# Mutating a minibinder against ribosomal protein uS7

The target was a small ribosomal subunit protein uS7 domain-containing protein, possibly just one domain of it. Its binding site was a mostly helical, hydrophobic surface with charged residues along the edge.

Target sequence: MAEQKLSVGALEIFKKALENVRPLVDVRSRRVGGATYQVPMDVSHDHSMIMGMRFLVQSARKRSDHSMINKLLSELMDAYNNKGNAVKLREDRHKVAEANKAFSQFRW

Starting minibinder, 76 residues: SDEEEAADNEALYLAAEFVEVLMEQHGPDELSDPRLQRLRRAARRFARFRRRGELGSPEGRAARAELKRAIAEVVQ

Backbone model:
Amino acid sequence: MAEQKLSVGALEIFKKALENVRPLVDVRSRRVGGATYQVPMDVSHDHSMIMGMRFLVQSARKRSDHSMINKLLSELMDAYNNKGNAVKLREDRHKVAEANKAFSQFRW
Amino acid sequence: SDEEEAADNEALYLAAEFVEVLMEQHGPDELSDPRLQRLRRAARRFARFRRRGELGSPEGRAARAELKRAIAEVVQ
């Protein structure tokens, strides 16, 4: 729970949690010669922030806490500690990209 | 796509609401940080254009860009 009464603490929690969940790479579909491939693509800095926030919100919604705010606080604290479902979503995206590494030649 | 943009805008809105709530939970010392003040202002401006359905306007796009910059500043 991020209820500690330190201004640096809240900022640090948000910063580290977001860094732990933002993806650096993802796959995009591309047609090449009539076939469709899942091509690993780097995620821009700005888009990775948005994706990280999306993972946090999506994961928080699945929690059983009483209110949405408690769900978000709990998920944020887990992400700060490099755990929880949002971190898993990031790791899964990276695993899929690695599994499709052979198609990196189709990047655009 | 329109669907991806809508999902991104929702994530930005909810993240902005979350940061606002986090700052309220931590009291007035948290509010003195100029990065957090800029983030709060940007989030409120973005939310205003989103409520009006005007995120596609030039001003709405600027509000979205400003919020993204404010988040980036906080996470650096």

All structures and changes in binding here came from computation, not measurement.

The binder initially made contact mainly through helices 1 and 4. On helix 1, F18 sat among target F14, L72, L73 and L76, while D8 and E10 formed salt bridges with target R54 and R61, respectively. Helix 4 brought I71, V74 and V75 against a patch including target L11, F14, M49 and M53. Each variant was built on and compared with the reference, meaning the best design so far.

## D to E at position 8

This variant was predicted to engage the target less strongly than the starting design did. Binder D8, on helix 1, had rested against target I50 and paired with target R54, whereas the variant could not be placed reliably. Glutamate keeps the charge but adds a methylene, so the extra reach may have suited this backbone arrangement poorly.

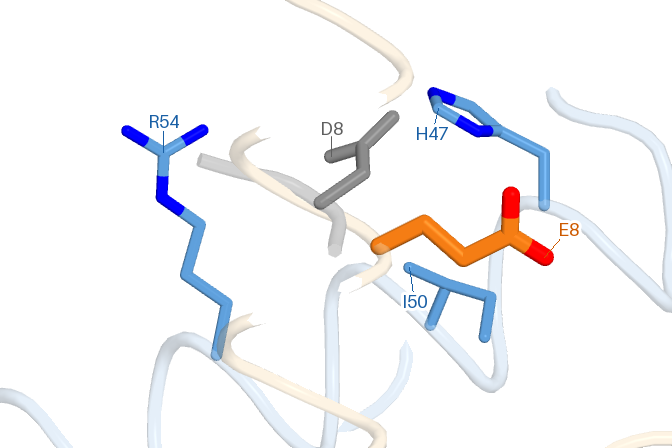
D to E at position 8, with the old side chain gray, the new one orange, and target H47, I50 and R54 blue. Each close-up shows one of several predicted models, with close polar atoms joined by dashes; the text goes by what most predictions agree on, which may be fewer bonds.

## E to D at position 4, E to I at position 30

As I read the prediction, this pair was a loss for binding. Binder E4, on helix 1, had only grazed target R54, and E30, on helix 2, had no consistent partner. The variant's position was uncertain, and those sparse contacts did not explain the decline.

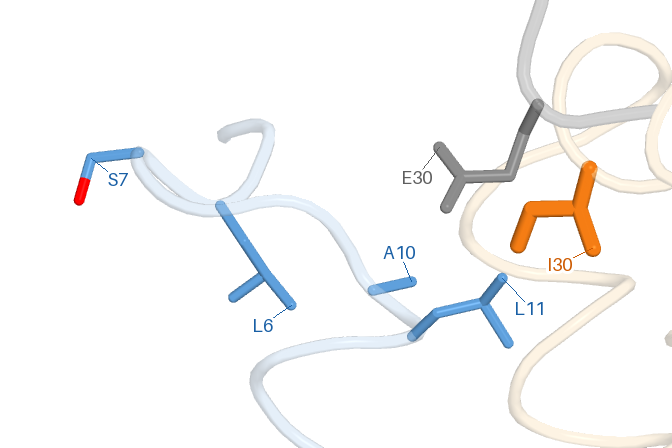
E to I at position 30, with target L6, S7, A10 and L11.

## D to E at position 8, H to F at position 26

In terms of predicted binding, these mutations were a step backward from the reference. Binder H26, late in helix 1, had leaned on target A10, and no dependable binding mode emerged for the variant. The position 8 mutation had already hurt alone, so the phenylalanine could not be blamed separately.

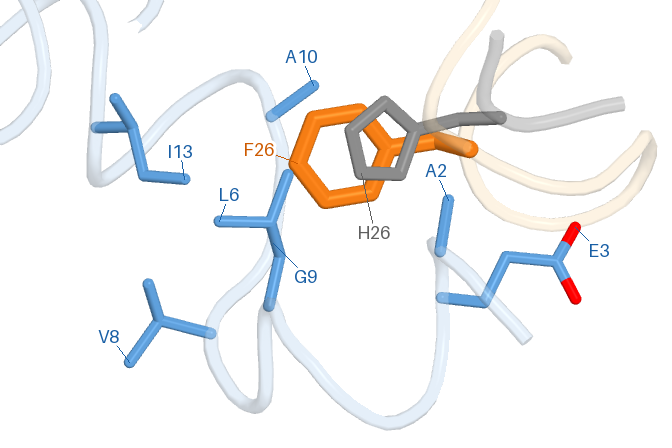
H to F at position 26, with target L6, V8, G9 and A10 among the residues shown.

## E to Q at position 30, R to E at position 35

The modelled variant held the target less strongly than the reference did, with no clear docking geometry. Binder E30 had lacked a lasting contact, and R35, on helix 3, had just brushed target L11. One charge was removed and another reversed, but the contacts offered no evident cause.

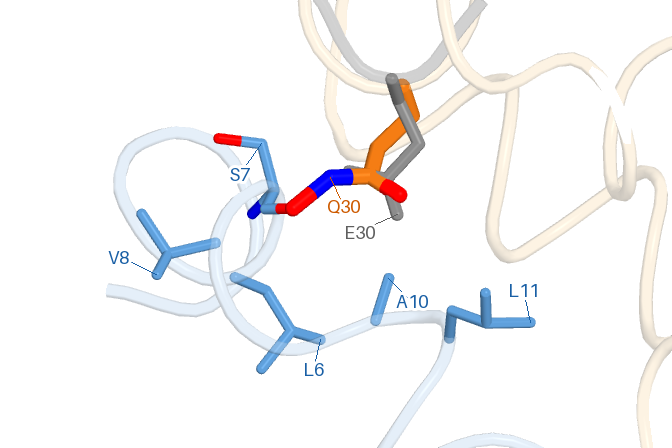
E to Q at position 30, with target L6, S7, V8, A10 and L11.

## A to R at position 15, V to D at position 19

The way I see it, this pair was a large loss for predicted binding. On binder helix 1, A15 had met target M53 and V19 had met target F14. The variant had no trustworthy placement. Burying charges against nonpolar side chains costs hydration, and arginine needs far more room than alanine, so either mutation could have done the damage.

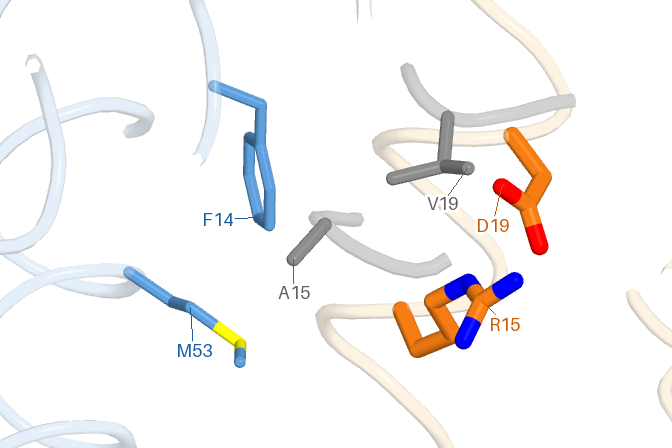
A to R at position 15 and V to D at position 19, with target F14 and M53.

## V to W at position 74

For computed binding, this mutation was a step down from the reference. Binder V74, on helix 4, had nestled against target L11 and F14. With tryptophan there, the complex became uncertain. The position stayed hydrophobic, so I suspect the indole was too bulky.

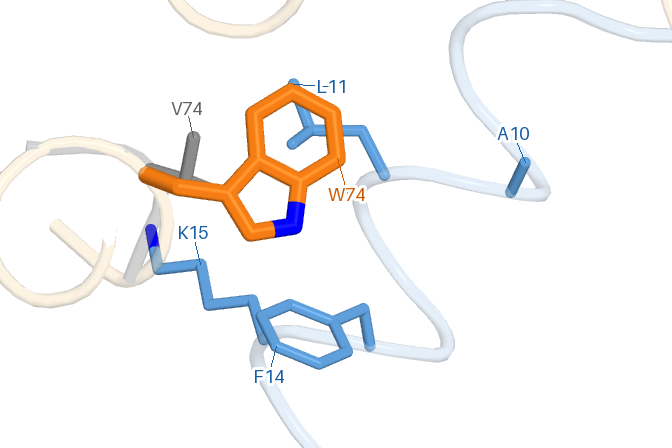
V to W at position 74, laid onto the earlier design's pose, with target A10, L11, F14 and K15.

## L to H at position 22, E to F at position 30

This variant was expected to engage the target about as strongly as the reference did. On binder helix 1, H22 kept the leucine's contact with target A10, while F30, like the glutamate, found no regular partner. Binder H26 lost target A10 and V74 lost target F14, with little net effect. Neither mutation was kept.

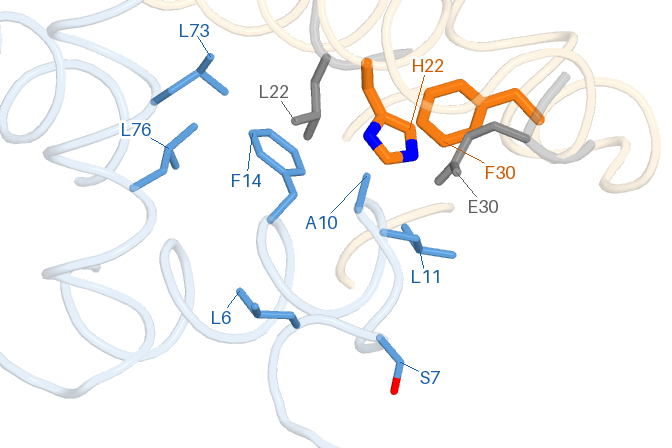
L to H at position 22 and E to F at position 30, with target residues including A10, L11 and F14.

## A to V at position 15, V to S at position 19

I read this pair as a predicted loss for binding. Binder A15 and V19 had covered target M53 and F14, and the variant gave no convincing complex. Branched valine may have crowded position 15, or polar serine may have covered the target's aromatic ring poorly.

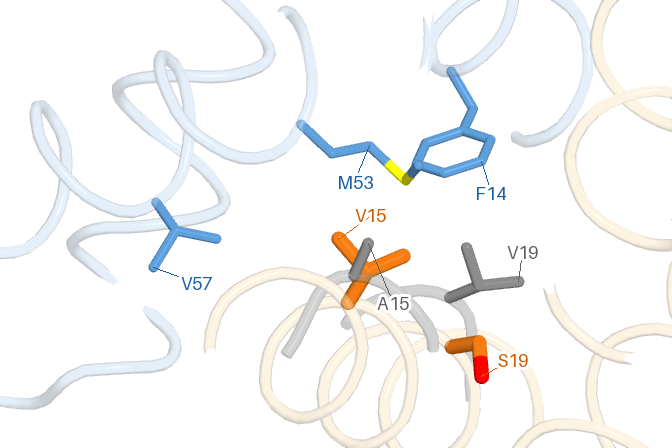
A to V at position 15 and V to S at position 19, with target F14, M53 and V57.

## R to Y at position 64

In modelled binding, this mutation fell behind the reference. Binder R64, on helix 4, had made only glancing contact with target I50, and the tyrosine variant could not be positioned with confidence. A flexible cation became an aromatic ring, but so marginal a contact left the result unexplained.

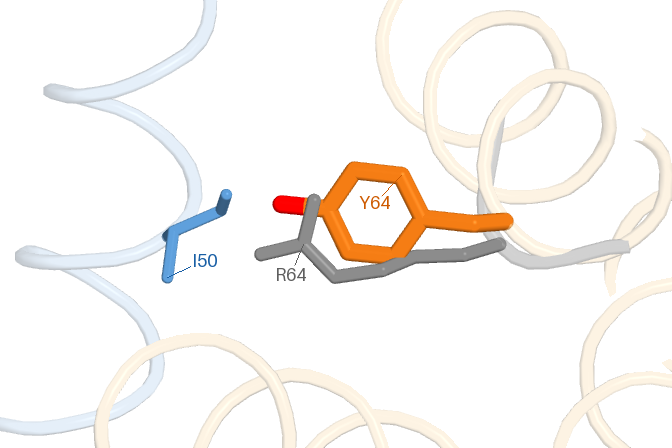
R to Y at position 64, with target I50.

## D to E at position 8, L to W at position 14

This variant was predicted to engage the target more strongly than the reference did. On binder helix 1, L14 had contacted target V57, whereas W14 also reached target M68 and L72. Binder E8 stayed against target I50 but lacked the salt bridge to target R54. Elsewhere, binder A7 picked up target R54 and V75 picked up target M49.

Since the position 8 mutation had hurt alone, the tryptophan probably drove the gain by spreading across more hydrophobic surface. Both mutations entered the new reference.

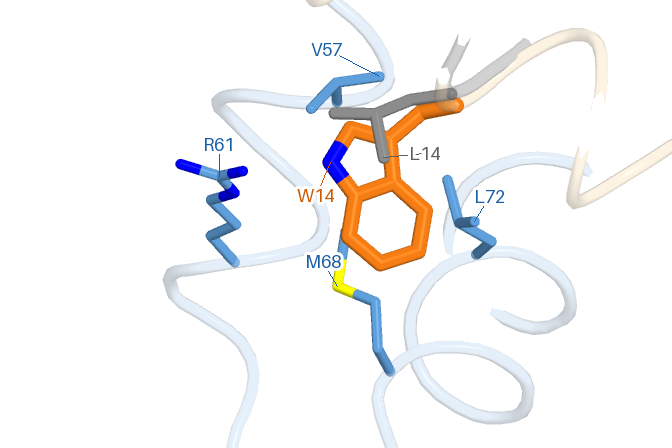
L to W at position 14, with target V57, R61, M68 and L72.

## H to S at position 26

To my eye, this mutation was essentially a non-event for predicted binding. Binder H26 had touched target A10, while the shorter serine had no persistent partner. Binder F18 also lost target L72, and Q76 lost its backbone hydrogen bond to target K15. These contacts seemed dispensable here, but with no gain the reference kept histidine.

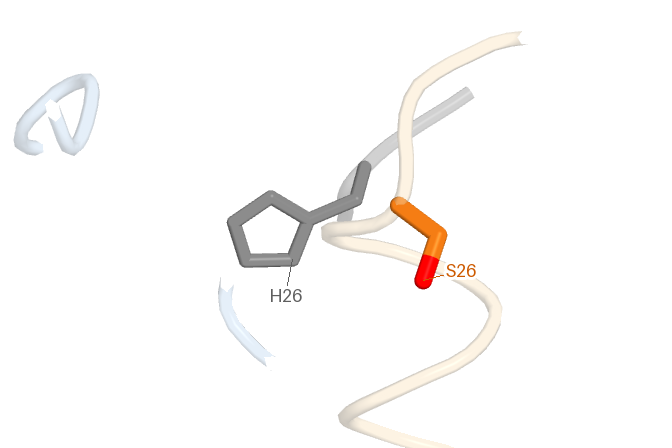
H to S at position 26, with the old binder laid onto the new pose and no target residue close enough to draw.

## A to Y at position 7, D to Q at position 29

In terms of computed binding, this pair was a long step backward, leaving no reliable placement. Binder A7, on helix 1, had lain against target R54, while D29, on helix 2, had skimmed target Q4. Tyrosine might have crowded the target arginine, though neither mutation was tried alone.

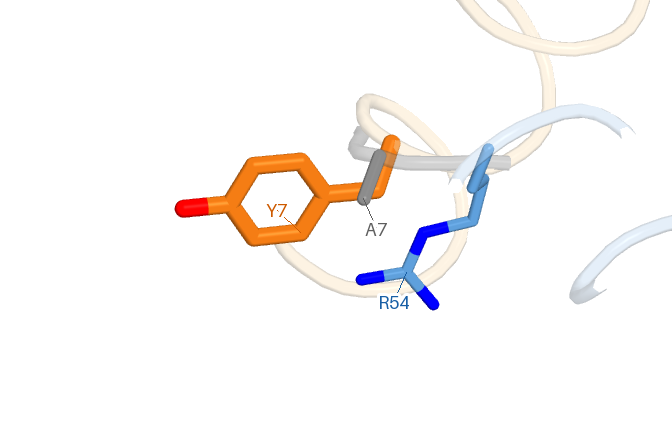
A to Y at position 7, with target R54.

## E to D at position 30

The aspartate variant was modelled as binding about as strongly as the reference did. In this reference, binder E30 lay against target S7 and A10, whereas the shorter D30 only brushed target G9 and A10. The glutamate's packing apparently mattered little, and the reference stayed unchanged.

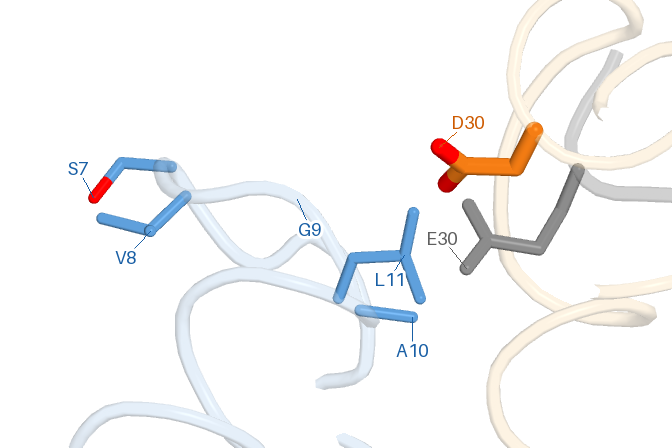
E to D at position 30, with target S7 through L11.

## W to R at position 14

As I see the calculation, this mutation was a loss for binding. Binder R14 retained target V57 but gave up the tryptophan's contacts with target M68 and L72. Arginine is long but lacks a broad nonpolar face, which supported the idea that hydrophobic coverage mattered here. W14 stayed.

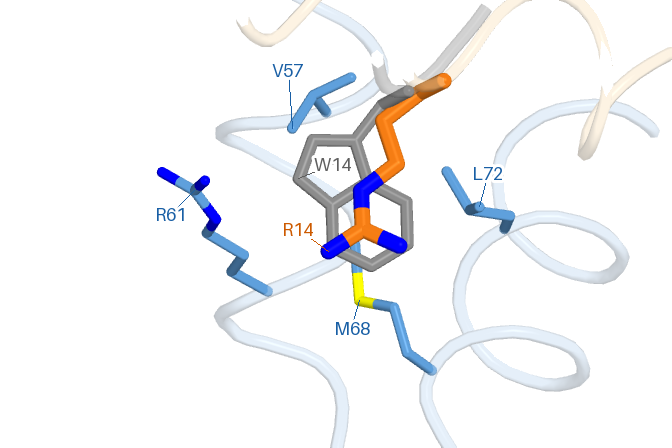
W to R at position 14, with target V57, R61, M68 and L72.

## E to N at position 30, V to D at position 74

For predicted binding, this pair was neither a clear gain nor a clear loss, and it was not carried forward. Binder N30 traded packing against target S7 and A10 for faint contact with target G9 and A10. Binder D74 lost target F14 and scarcely reached target L11.

Elsewhere, binder L39 gained target F14 and A72 gained target D46, while binder A7, L12 and I71 lost target R54, I50 and M53, respectively. That rearrangement may have offset the missing valine.

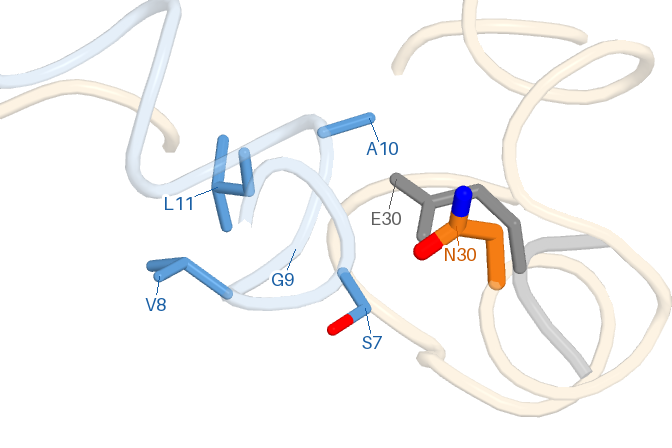
E to N at position 30, with target S7 through L11.

## D to E at position 29, R to Y at position 35

This variant was computed to engage the target less strongly than the reference did. Binder D29 and R35 had lightly touched target Q4 and L11, respectively, and neither replacement held a contact. Binder V75 also lost target F14, so the cost may have come indirectly through helix 4.

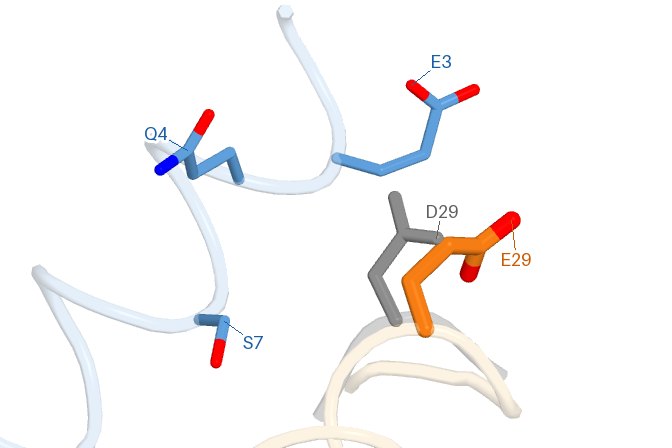
D to E at position 29, with target E3, Q4 and S7.

## E to L at position 30, K to L at position 68

The way I see it, this pair was a gain for predicted binding. Binder L30 only grazed target S7, where glutamate had rested on target S7 and A10. On helix 4, L68 kept the lysine's contact with target I50. Binder E8 gained packing against target R54 and H26 against target S7, while V75 lost target M49.

Leucine plausibly suited the nonpolar target I50 better than lysine did, but the credit could not be divided. Both mutations joined the reference.

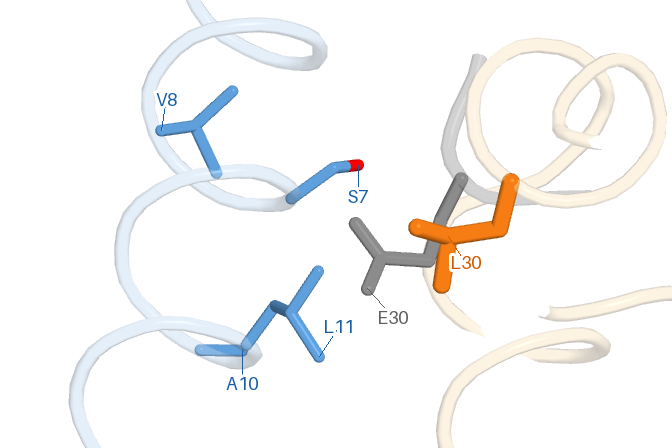
E to L at position 30, with target S7, V8, A10 and L11.

## L to A at position 22

In terms of predicted binding, this mutation was a large improvement over the reference, and it was kept. Binder L22 had contacted target A10, whereas A22 sat against target L11. Along helix 1, E8 formed a salt bridge with target R54, A11 gained target V57, and A15 gained target F14. Binder V21, H26 and I71 gave up packing against target I69, S7 and M49, respectively.

Histidine here, tried alongside another mutation, had kept the leucine's partner and changed little. My inference is that small, helix-friendly alanine let the whole helix settle in a way neither larger residue allowed.

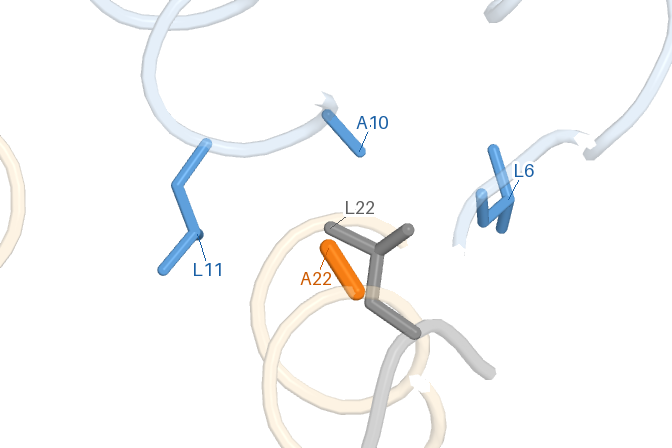
L to A at position 22, with target L6, A10 and L11.

## The overall best design

Final sequence: SDEEEAAENEALYWAAEFVEVAMEQHGPDLLSDPRLQRLRRAARRFARFRRRGELGSPEGRAARAELLRAIAEVVQ

This design carried D to E at position 8, L to W at position 14, L to A at position 22, E to L at position 30 and K to L at position 68. Its predicted binding was far better than the starting design's, and its interface was modelled with confidence.

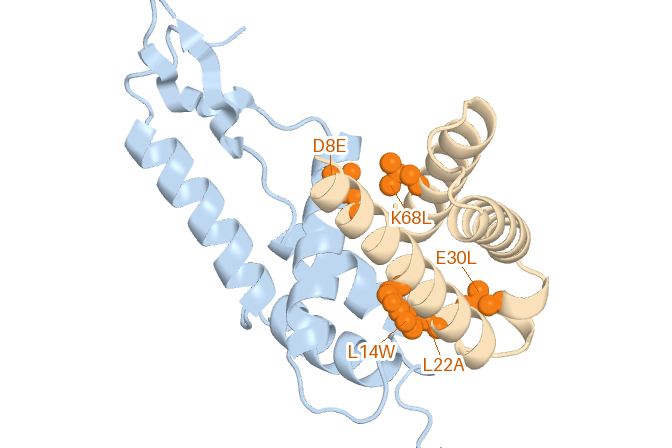
The whole final complex, with the target pale blue, the binder pale orange, and side chains that differ from the start as orange spheres.

## What this target wants from a binder

The predictions favored a hydrophobic face on binder helix 1 that mixed large and small side chains. In the final design, W14 covered target V57, M68 and I69, while F18, never mutated, sat among target L6, F14, I69, L72, L73 and L76. Around them, binder A11, A15, V19 and A22 supplied compact nonpolar surfaces, with the clearest evidence for small size at position 22.

Acidic binder residues at positions 8 and 10 paired with target R54 and R61, although glutamate at position 8 was unfavorable by itself in the starting design. On helix 4, nonpolar L68, I71 and V75 covered target I50, M53, M49 and F14. Binder positions 26 and 30 tolerated some loss of contact.

The predictions argued against arginine at binder position 14, tryptophan at position 74 and tyrosine at position 64. Paired mutations also cautioned against charges at positions 15 and 19, bulk at position 7 and replacing binder R35, without isolating any one cause. Overall, they favored aromatic bulk where the target offered a broad hydrophobic patch, small side chains where the helix ran close, and complementary charges at the rim.